This target is an alpha/beta hydrolase from Mycobacteriaceae, possibly a single domain of a longer protein. The binder is a nanobody, numbered sequentially along the chain rather than by an antibody scheme.

Target: MTALIPNPEVHLASRRAPIIDELLAMPTVSGPNQGPVVVIAGARRDFTAYSALSRRLHTALFRTVFIAVNRRLRMSSRSVIGLLDALDIRWALLVGGRSGGQMAWTLAATEQQRFSGLVAVDCGHPRVPDVTGVVRDNDCPPVRINTTMLVAGPEGHAVARASGRHVYGDFRVAQLVGGRNSRESTAQLATEIVVRAFAW
Starting nanobody: QVQLVESGGGLVQSGDSLRLSCTASGRGVRIPLMGWYRQAPGKRRELVADINILGFTSYADSVKGRFTISRDNTKDTVYLQMNSLKPEDTAVYYCNAATARTNPSYWGKGTQVTVSS

This is the structural model for those sequences.
Amino acid sequence: MTALIPNPEVHLASRRAPIIDELLAMPTVSGPNQGPVVVIAGARRDFTAYSALSRRLHTALFRTVFIAVNRRLRMSSRSVIGLLDALDIRWALLVGGRSGGQMAWTLAATEQQRFSGLVAVDCGHPRVPDVTGVVRDNDCPPVRINTTMLVAGPEGHAVARASGRHVYGDFRVAQLVGGRNSRESTAQLATEIVVRAFAW
Amino acid sequence: QVQLVESGGGLVQSGDSLRLSCTASGRGVRIPLMGWYRQAPGKRRELVADINILGFTSYADSVKGRFTISRDNTKDTVYLQMNSLKPEDTAVYYCNAATARTNPSYWGKGTQVTVSS
């Protein structure tokens, strides 16, 4: 089926009828065949922006795995772990921005044994109202792994302060430099990822 | 690069306890995640329990409350204390270790656990 899953007999191998739904669930894997792994949760529409980040991470010898979030794909945290298991990815740094933020925070809270840390871009813990006032998951547990939030503006920093009450690991907040998805913010994000990936 | 040596399997009766251990050896390799999987005849290999270098654990629902995973980071050794064993726990138990450069992870040769009625 997809070339993104190297062994179809693992968690997704029980003969699923293809097809569009399974393709939308498939992760995009790129970079070195061996090395530390970064898992990026984000909307499919943001893939081009994450390609620039991925290229920087590949230069640092990280393998990257992009997991798309969309309305038709409501994967549980256990299902995401199943995909990672199918790829033989047992340990990774977790990254999430805006649309992928809820998935990333939830994975960090519920599957914390699998991740070295979380880097969240302009998105807070799901129990905390976001900048539009929306609470995404009032039942999301605390995150116990080390976490970095990159935020912009006073509203972003307020979300970070509130999110800190739900992070029991090391918690770092940094101001995004430059514009969202700019060359400057992408370089900053790559640096924060590399630092967090090795700080465990 | 990493070798895993398992011990502690055997034949026991229902209700008994066993303790498995697995030691990872390898020059200069950090091992952030270690765990136990099991495979019964005709079944898929399934996770039993894992534990990361920071002490966070997970367990299969079928073993929660009966099995306890722990690790000694100074020895790179993981332990599985299996209490209240049942015949359905009969399987080959495999140690797994993931390094920071995990692709692929490392597997032990397995140790047989047999629980008689």
């Amino acid at each position: 089926m997809t070339a993104l899953i190297p062994n179809p007999e693992v968690h997704l191998a029980s003969r699923r009828a293809p097809i569009i739904d399974e393709l939308l669930a498939m992760p995009t894997v790129s970079g070195p065949n061996q090395g530390p792994v970064v898992v990026i949760a984000g909307a499919r529409r943001d893939f081009t922006a994450y390609s620039a980040l991925s290229r920087r991470l590949h230069t640092a010898l990280f393998r990257t795995v992009f997991i798309a979030v969309n309305r038709r794909l409501r994967m549980s945290s256990r299902s995401v772990i199943g995909l990672l298991d199918a790829l033989d990815i047992r340990w990774a740094l977790l990254v999430g921005g805006r649309s992928g933020g809820q998935m990333a925070w939830t994975l960090a809270a519920t599957e914390q044994q699998r991740f070295s840390g979380l880097v969240a871009v302009d998105c807070g813990h799901p129990r905390v109202p976001d900048v539009t006032g929306v609470v995404r998951d009032n039942d999301c547990p605390p995150v116990r792994i080390n976490t970095t939030m990159l935020v912009a503006g006073p509203e972003g920093h307020a979300v970070a302060r509130a999110s800190g009450r739900h992070v029991y690991g090391d918690f770092r907040v940094a101001q995004l430099v430059g514009g969202r998805n700019s060359r400057e913010s992408t370089a900053q994000l790559a640096t924060e990822i590399v630092v967090r990936a090795f700080a465990w | 690069q990493v070798q895993l040596v398992e011990s502690g399997g055997g034949l026991v009766q229902s209700g008994d306890s066993l303790r498995l251990s697995c030691t990872a050896s390898g020059r200069g390799v950090r091992i952030p995640l270690m765990g136990w999987y099991r495979q019964a005849p005709g079944k898929r290999r399934e996770l039993v329990a894992d534990i990361n270098i920071l002490g966070f654990t997970s367990y299969a629902d079928s073993v929660k409350g009966r099995f306890t995973i722990s690790r000694d980071n100074t020895k790179d050794t993981v332990y599985l204390q299996m209490n209240s064993l049942k015949p359905e726990d009969t399987a080959v138990y495999y140690c797994n270790a993931a390094t920071a450069r995990t692709n692929p992870s490392y597997w032990g040769k397995g140790t047989q656990v047999t629980v008689s009625s």

Structures and outcomes alike are computed: each verdict on binding is a prediction drawn from a modeled interface, not a measurement.

The site combines loops, which supply the target's Asp88, Arg90, Trp91 and Trp200, with a helix that carries its Gln112, Gln113 and Arg114. In the starting model, the nanobody's CDR1 lies against Trp91, Trp200 and Arg90. CDR2 covers Gln112, Gln113 and Arg144 as well as the two tryptophans, and CDR3 reaches Asp88, Arg90 and Asn33. In each round, swaps are made in the parent sequence, the best design so far.

## Round 1: Pro32Val and Arg101Phe

Pro32 in CDR1 becomes another small hydrophobic residue, while Arg101 in CDR3 trades its charge for an aromatic ring. What does the pair do?

Result: The pair is predicted to stabilize the complex, and it becomes the parent sequence. Val32 keeps Pro32's contacts with the target's Trp91 and Trp200. Arg101 hardly met the target, whereas Phe101 rests on its Gly35 and Pro36, perhaps because a ring suits that uncharged patch better. Binder Ser58 also gains a hydrogen bond to Gln113, while Arg30 loses one to the backbone of Trp200. The swaps came together, so neither earns the credit.

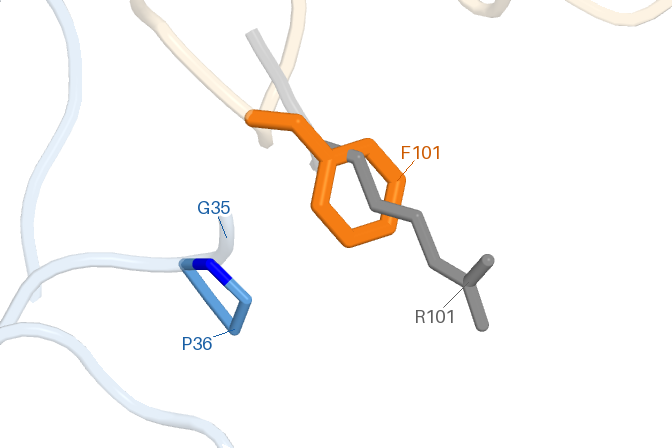
Close-up of Arg101Phe beside the target's Gly35 and Pro36, with the old side chain gray, the new one orange and the target's residues blue. Throughout, dashed lines are the polar contacts of just the one model drawn; the description keeps to bonds found in a majority of the models.

## Round 2: Leu54Phe

Leu54 sits in CDR2. Does a larger, aromatic side chain help here?

Result: The swap is predicted to leave stability about unchanged, so the parent sequence stays. Leu54 only grazes the target's Trp200, while Phe54 lies against both Trp91 and Trp200. Binder Pro104 also gains contact with Asp88, but Tyr37 loses its hydrogen bond to Arg90. These gains and losses may roughly cancel.

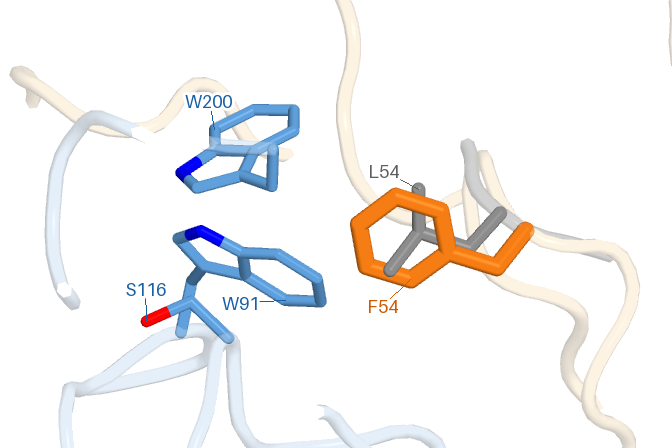
Close-up of Leu54Phe near the target's Trp91, Ser116 and Trp200.

## Round 3: Asn52Ser and Phe101Gln

In CDR2, Asn52 shrinks to serine. In CDR3, the recently introduced Phe101 becomes polar glutamine. Is this a step forward or back?

Result: Together the swaps are predicted to stabilize the complex, and both are carried forward. Ser52 still touches the target's Trp91 and Gln113 but gives up Asn52's hydrogen bond to the backbone of Gln113. Gln101 loses the packing on Gly35 and Pro36 and gains a backbone-to-backbone hydrogen bond with Gly35. The contacts alone don't explain the improvement, and the two swaps can't be separated.

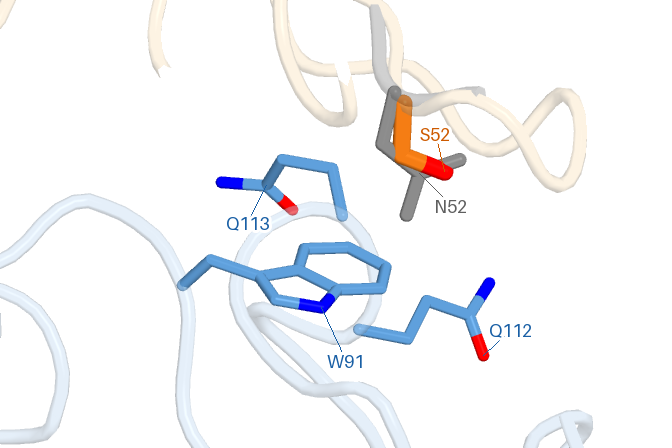
Close-up of Asn52Ser near the target's Trp91, Gln112 and Gln113.

## Round 4: Ser52Arg and Ser105Asn

Position 52 now receives a long, charged side chain, and Ser105 in CDR3 a somewhat larger polar one. Can the interface take both?

Result: The pair is predicted to destabilize the complex strongly, and the parent sequence stays. Ser52 touches Trp91 and Gln113, while Ser105 bonds to the target's Asp88 through both backbone and side chain. The variant has no dependable modeled placement, so its new contacts can't be read. Added bulk at either position could be the problem, but the pair doesn't say which.

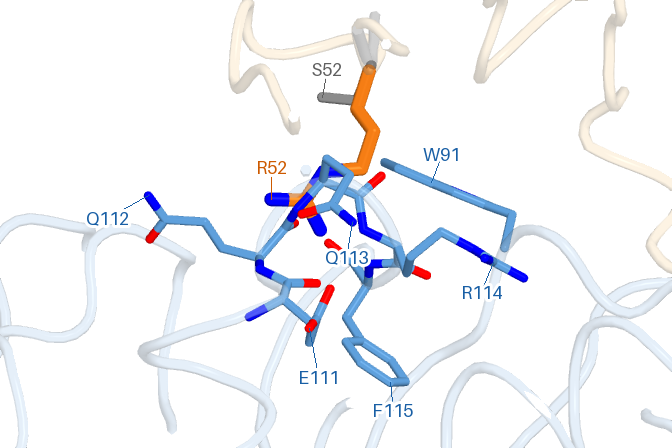
Close-up of Ser52Arg, laid onto the earlier design's pose, near the target's Trp91, Gln112 and Gln113.

## Round 5: Ala98Leu and Ser105Pro

Both positions are in CDR3. Ala98 grows into leucine, and Ser105 becomes proline. How does the loop fare?

Result: This pair is predicted to destabilize the complex strongly and is dropped. Ala98 rests on the target's Arg90, and Ser105 holds Asp88 as before. Proline has neither a side-chain hydroxyl nor a backbone N–H, so it probably can't replace serine's bonding. Leucine's extra bulk may also matter, and the model offers no trustworthy pose to settle it.

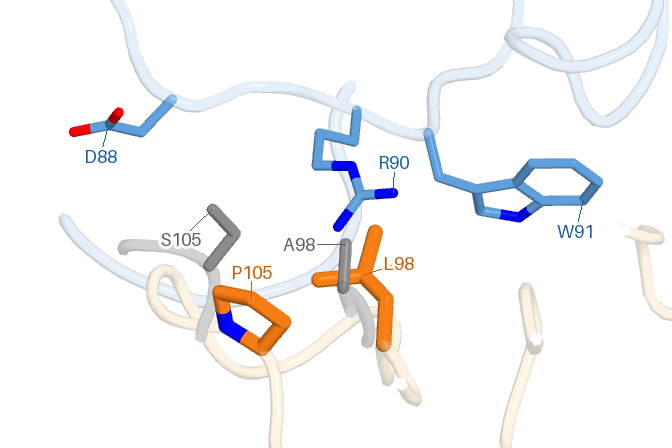
Close-up of Ser105Pro and Ala98Leu near the target's Asp88, Arg90 and Trp91.

## Round 6: Leu54Gln and Ser105Lys

Here a greasy CDR2 side chain turns polar, and a small CDR3 residue gains a positive charge. Does the new chemistry pay?

Result: The pair is predicted to destabilize the complex, though less severely than the previous one, and the parent sequence stays. Leu54 now packs on Trp91 and Trp200. Gln54 keeps only Trp200 and adds a hydrogen bond to the backbone of Ser116. Lys105 replaces serine's hydrogen bonds with a salt bridge to Asp88, but its charge sits close to the target's Arg90, a likely cost. Binder Asn96 gains a hydrogen bond to Arg90, which doesn't rescue the pair.

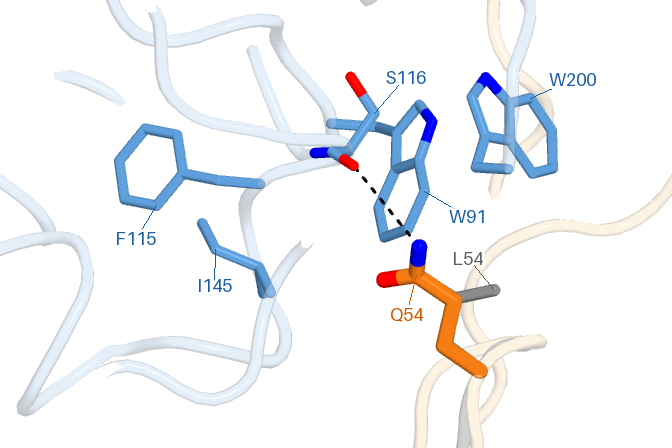
Close-up of Leu54Gln near the target's Trp91, Ser116 and Trp200.

## Round 7: Val32Met and Phe56Thr

Val32 in CDR1 lengthens to methionine, and Phe56 in CDR2 loses its ring. What follows?

Result: The two swaps are predicted to destabilize the complex strongly, and neither is kept. Phe56 covers the target's Gln112, Gln113, Arg144 and Ile145, while Val32 touches Trp91 and Trp200. Threonine is too small to cover as much surface as phenylalanine, which may account for the loss. Methionine's part is unknown, and no reliable pose shows the new contacts.

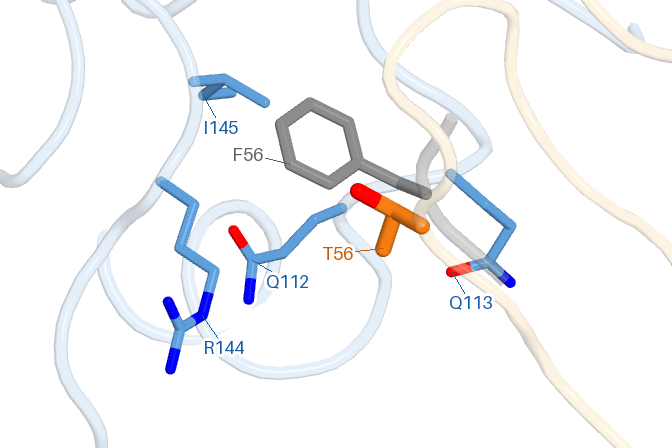
Close-up of Phe56Thr near the target's Gln112, Gln113, Arg144 and Ile145.

## Round 8: Asp50Tyr and Phe56Arg

Both swaps are in CDR2. Asp50 gives up its negative charge for a ring, and Phe56 gives up its ring for a positive charge. Does the loop tolerate the exchange?

Result: The exchange is predicted to destabilize the complex strongly, so the parent sequence stands. Asp50 makes only slight contact with Gln113 and Arg114, whereas Phe56 makes broad contact. Arginine at 56 would bring positive charge near the target's Arg144, a plausible penalty. The variant's pose is unreliable, and the swaps aren't tested apart.

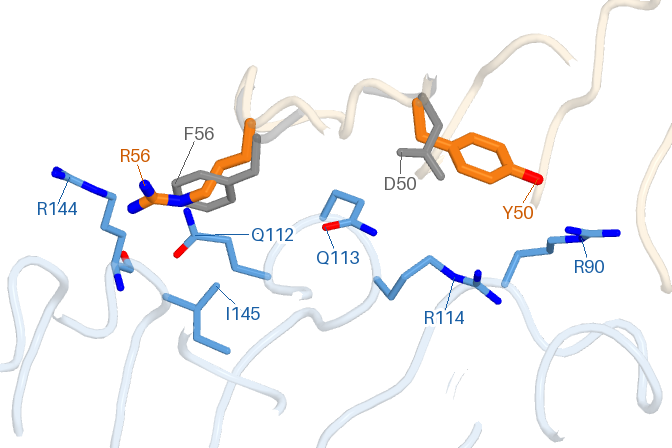
Close-up of Phe56Arg and Asp50Tyr, laid onto the earlier design's pose, near the target's Arg90, Gln113 and Arg144.

## Round 9: Asp50Glu and Thr57Gly

Asp50 keeps its charge but gains length, while its CDR2 neighbor Thr57 loses its side chain. Is there a net effect?

Result: The model predicts almost no change in stability, and the parent sequence stays. Glu50 forms a salt bridge with the target's Arg90 and a hydrogen bond with Gln113, where Asp50 made only slight contact. Thr57's faint touch on Gln113 disappears with glycine. Why the new charge pairing brings no gain isn't clear from the contacts.

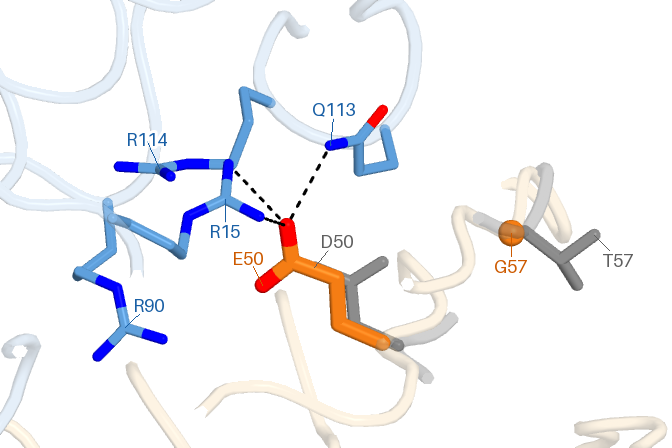
Close-up of Asp50Glu and Thr57Gly near the target's Arg90, Gln113 and Arg114.

## Round 10: Leu33Trp

Leu33 in CDR1 becomes the largest aromatic residue. Is there room for it, and use for it?

Result: This single swap is predicted to stabilize the complex, and it joins the parent sequence. Leu33 packs on the target's Arg90 alone, while Trp33 reaches both Arg90 and Arg114. A broad aromatic face probably suits these positively charged side chains. Binder Asn96 also gains a hydrogen bond to Arg90.

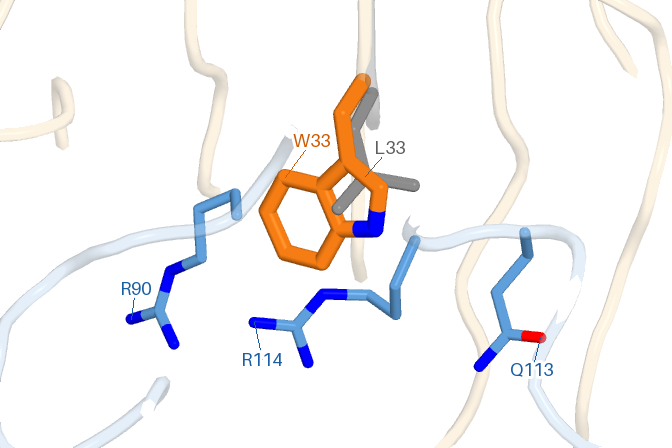
Close-up of Leu33Trp near the target's Arg90, Gln113 and Arg114.

## Round 11: Phe56Ser

Phe56 changes again, this time alone and to a small polar residue. How much depends on the ring?

Result: The swap is predicted to destabilize the complex strongly and is rejected. Phe56 spans Gln112, Gln113, Arg144 and Ile145, and serine is probably too small to replace that coverage. No firm pose exists for the variant, but with no partner swap the loss belongs to position 56.

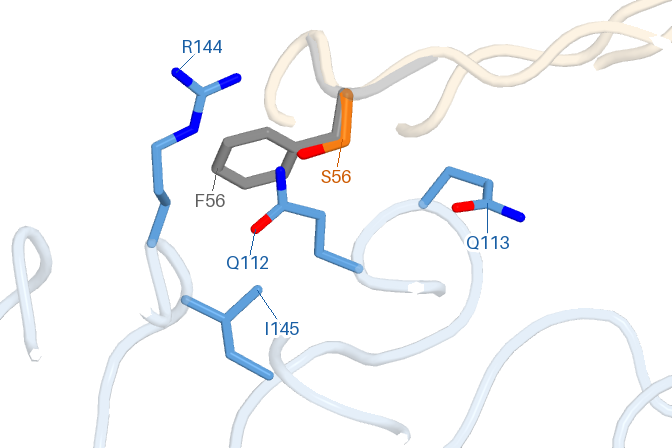
Close-up of Phe56Ser, laid onto the earlier design's pose, near the target's Gln112, Gln113, Arg144 and Ile145.

## Round 12: Ser52Leu

Ser52 in CDR2 becomes larger and hydrophobic. Does the neighborhood welcome it?

Result: A strong destabilization is predicted, and serine stays. Ser52 sits against the target's Trp91 and Gln113. Leucine, bulkier and unable to hydrogen bond through its side chain, may not suit that spot. Its own contacts can't be read from an uncertain model, but the swap is isolated, so the loss is its own.

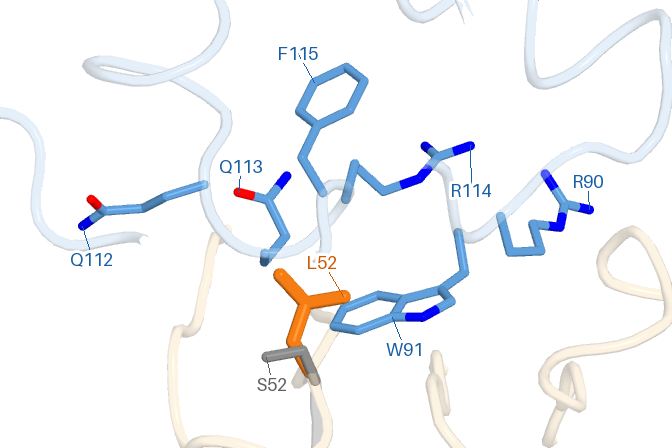
Close-up of Ser52Leu, laid onto the earlier design's pose, near the target's Trp91, Gln113 and Arg114.

## Round 13: Asn96Phe and Ala98Arg

Two CDR3 residues grow: Asn96 into an aromatic, Ala98 into a long cation. What happens?

Result: The pair is predicted to destabilize the complex strongly, leaving the parent sequence in place. Asn96 hydrogen bonds to the target's Arg90, and Ala98 packs on the same residue. Phenylalanine's side chain can't make that hydrogen bond, and arginine would add like charge nearby. Either could contribute, but the variant's placement is too uncertain to tell.

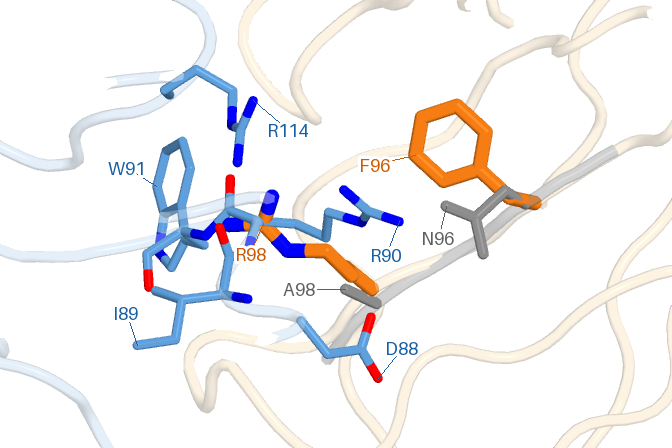
Close-up of Ala98Arg and Asn96Phe, laid onto the earlier design's pose, near the target's Asp88, Arg90 and Trp91.

## Round 14: Ser58Glu and Asn96Lys

Ser58 in CDR2 takes on a negative charge, and Asn96 in CDR3 a positive one. Do the charges find partners?

Result: The pair is predicted to destabilize the complex strongly, and it isn't kept. Glu58 still packs on the target's Gln113 but loses serine's hydrogen bond to it. Lys96 forms a salt bridge with Asp88, yet it gives up the bond to Arg90 and sits near that like charge. This repulsion may outweigh the new pairing, though the swaps aren't separated.

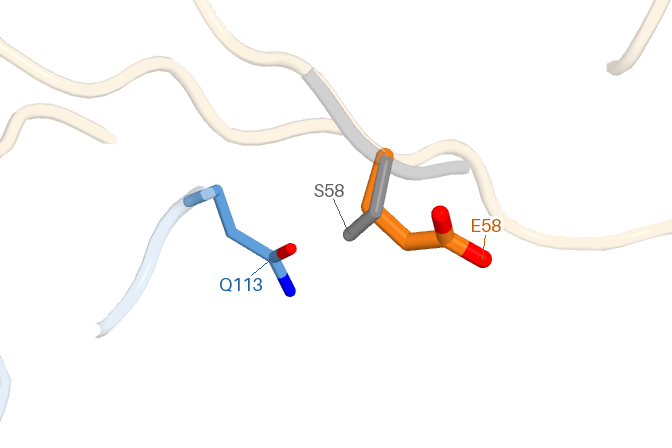
Close-up of Ser58Glu near the target's Gln113.

## Round 15: Phe56Gln and Ser105Trp

Phe56 becomes a polar residue of fair length, and Ser105 a very large aromatic. Does either loop adapt?

Result: Strong destabilization is predicted, and the parent sequence holds. At risk are Phe56's broad packing and Ser105's paired hydrogen bonds to the target's Asp88. Glutamine lacks the aromatic surface and tryptophan far exceeds serine in size, so both are suspects. With no dependable pose, the blame can't be divided.

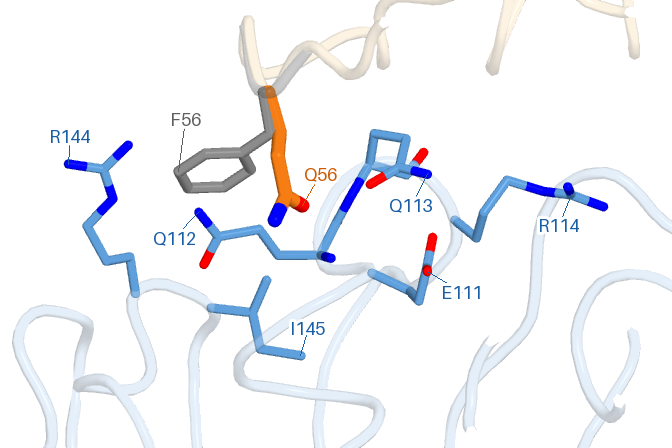
Close-up of Phe56Gln, laid onto the earlier design's pose, near the target's Gln112, Gln113, Arg144 and Ile145.

## Round 16: Phe56Tyr and Asn103Ser

Phe56 keeps its ring and gains a hydroxyl, while Asn103 in CDR3 becomes smaller. Is the closest relative good enough?

Result: The pair is predicted to destabilize the complex, though not as severely as the previous one, and the parent sequence stays. Tyr56 keeps all of Phe56's packing and adds a hydrogen bond to the backbone of the target's Arg144. Position 103 touches the target only lightly before and after. The contacts therefore don't explain the loss.

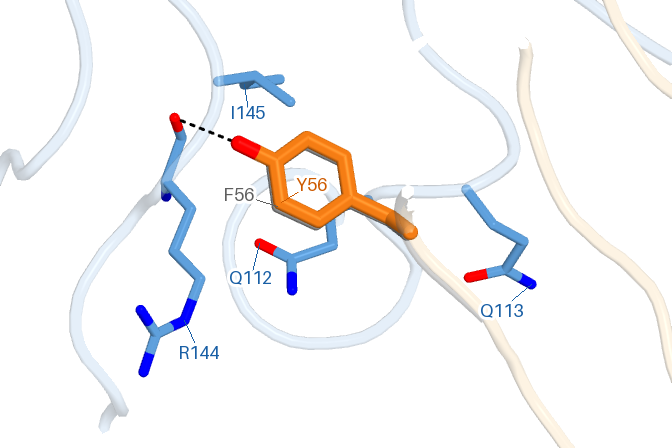
Close-up of Phe56Tyr, with the old binder laid onto the new pose, near the target's Gln112, Gln113, Arg144 and Ile145.

## The best design and what the site wants

The best design is the parent sequence from round 10, with Pro32Val, Leu33Trp, Asn52Ser and Arg101Gln. Relative to the start, these swaps together are predicted to stabilize the complex strongly.

Final nanobody: QVQLVESGGGLVQSGDSLRLSCTASGRGVRIVWMGWYRQAPGKRRELVADISILGFTSYADSVKGRFTISRDNTKDTVYLQMNSLKPEDTAVYYCNAATAQTNPSYWGKGTQVTVSS

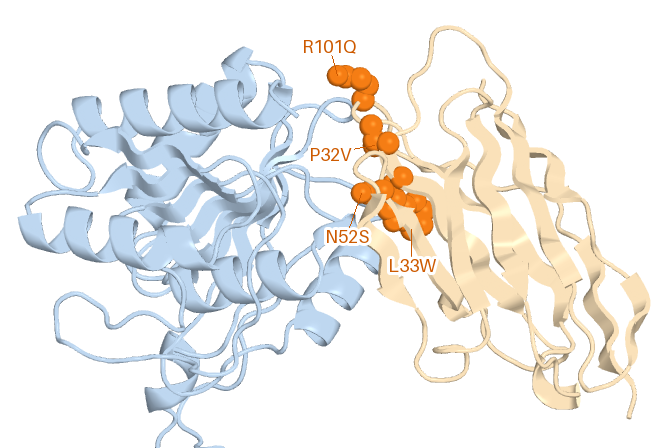
The whole final complex, with the target pale blue, the binder pale orange and the side chains that differ from the start shown as orange spheres.

The predictions favor an aromatic anchor at binder position 56, against the target's Gln112, Gln113, Arg144 and Ile145. Phenylalanine is the best residue tried, serine alone is very costly, and even tyrosine appears in a losing pair. Position 33 favors tryptophan, which spans Arg90 and Arg114.

Position 52 calls for something small and polar beside Trp91 and Gln113; leucine alone fails there. Position 54 accepts leucine or phenylalanine against the two tryptophans, and valine serves at position 32.

In CDR3, serine at 105 is worth keeping for its hydrogen bonds to Asp88. Asparagine, proline, lysine and tryptophan all appear in losing pairs, though none was tested alone. With the same doubt, keep Asn96 and Ala98 near Arg90, and Ser58 beside Gln113. Position 101 looks more adaptable, as both of its swaps came in improving pairs.

Above all, avoid stripping the ring from position 56 or crowding position 52, and be wary of placing positive charge close to Arg90. A new salt bridge or hydrogen bond is no guarantee of a better prediction here.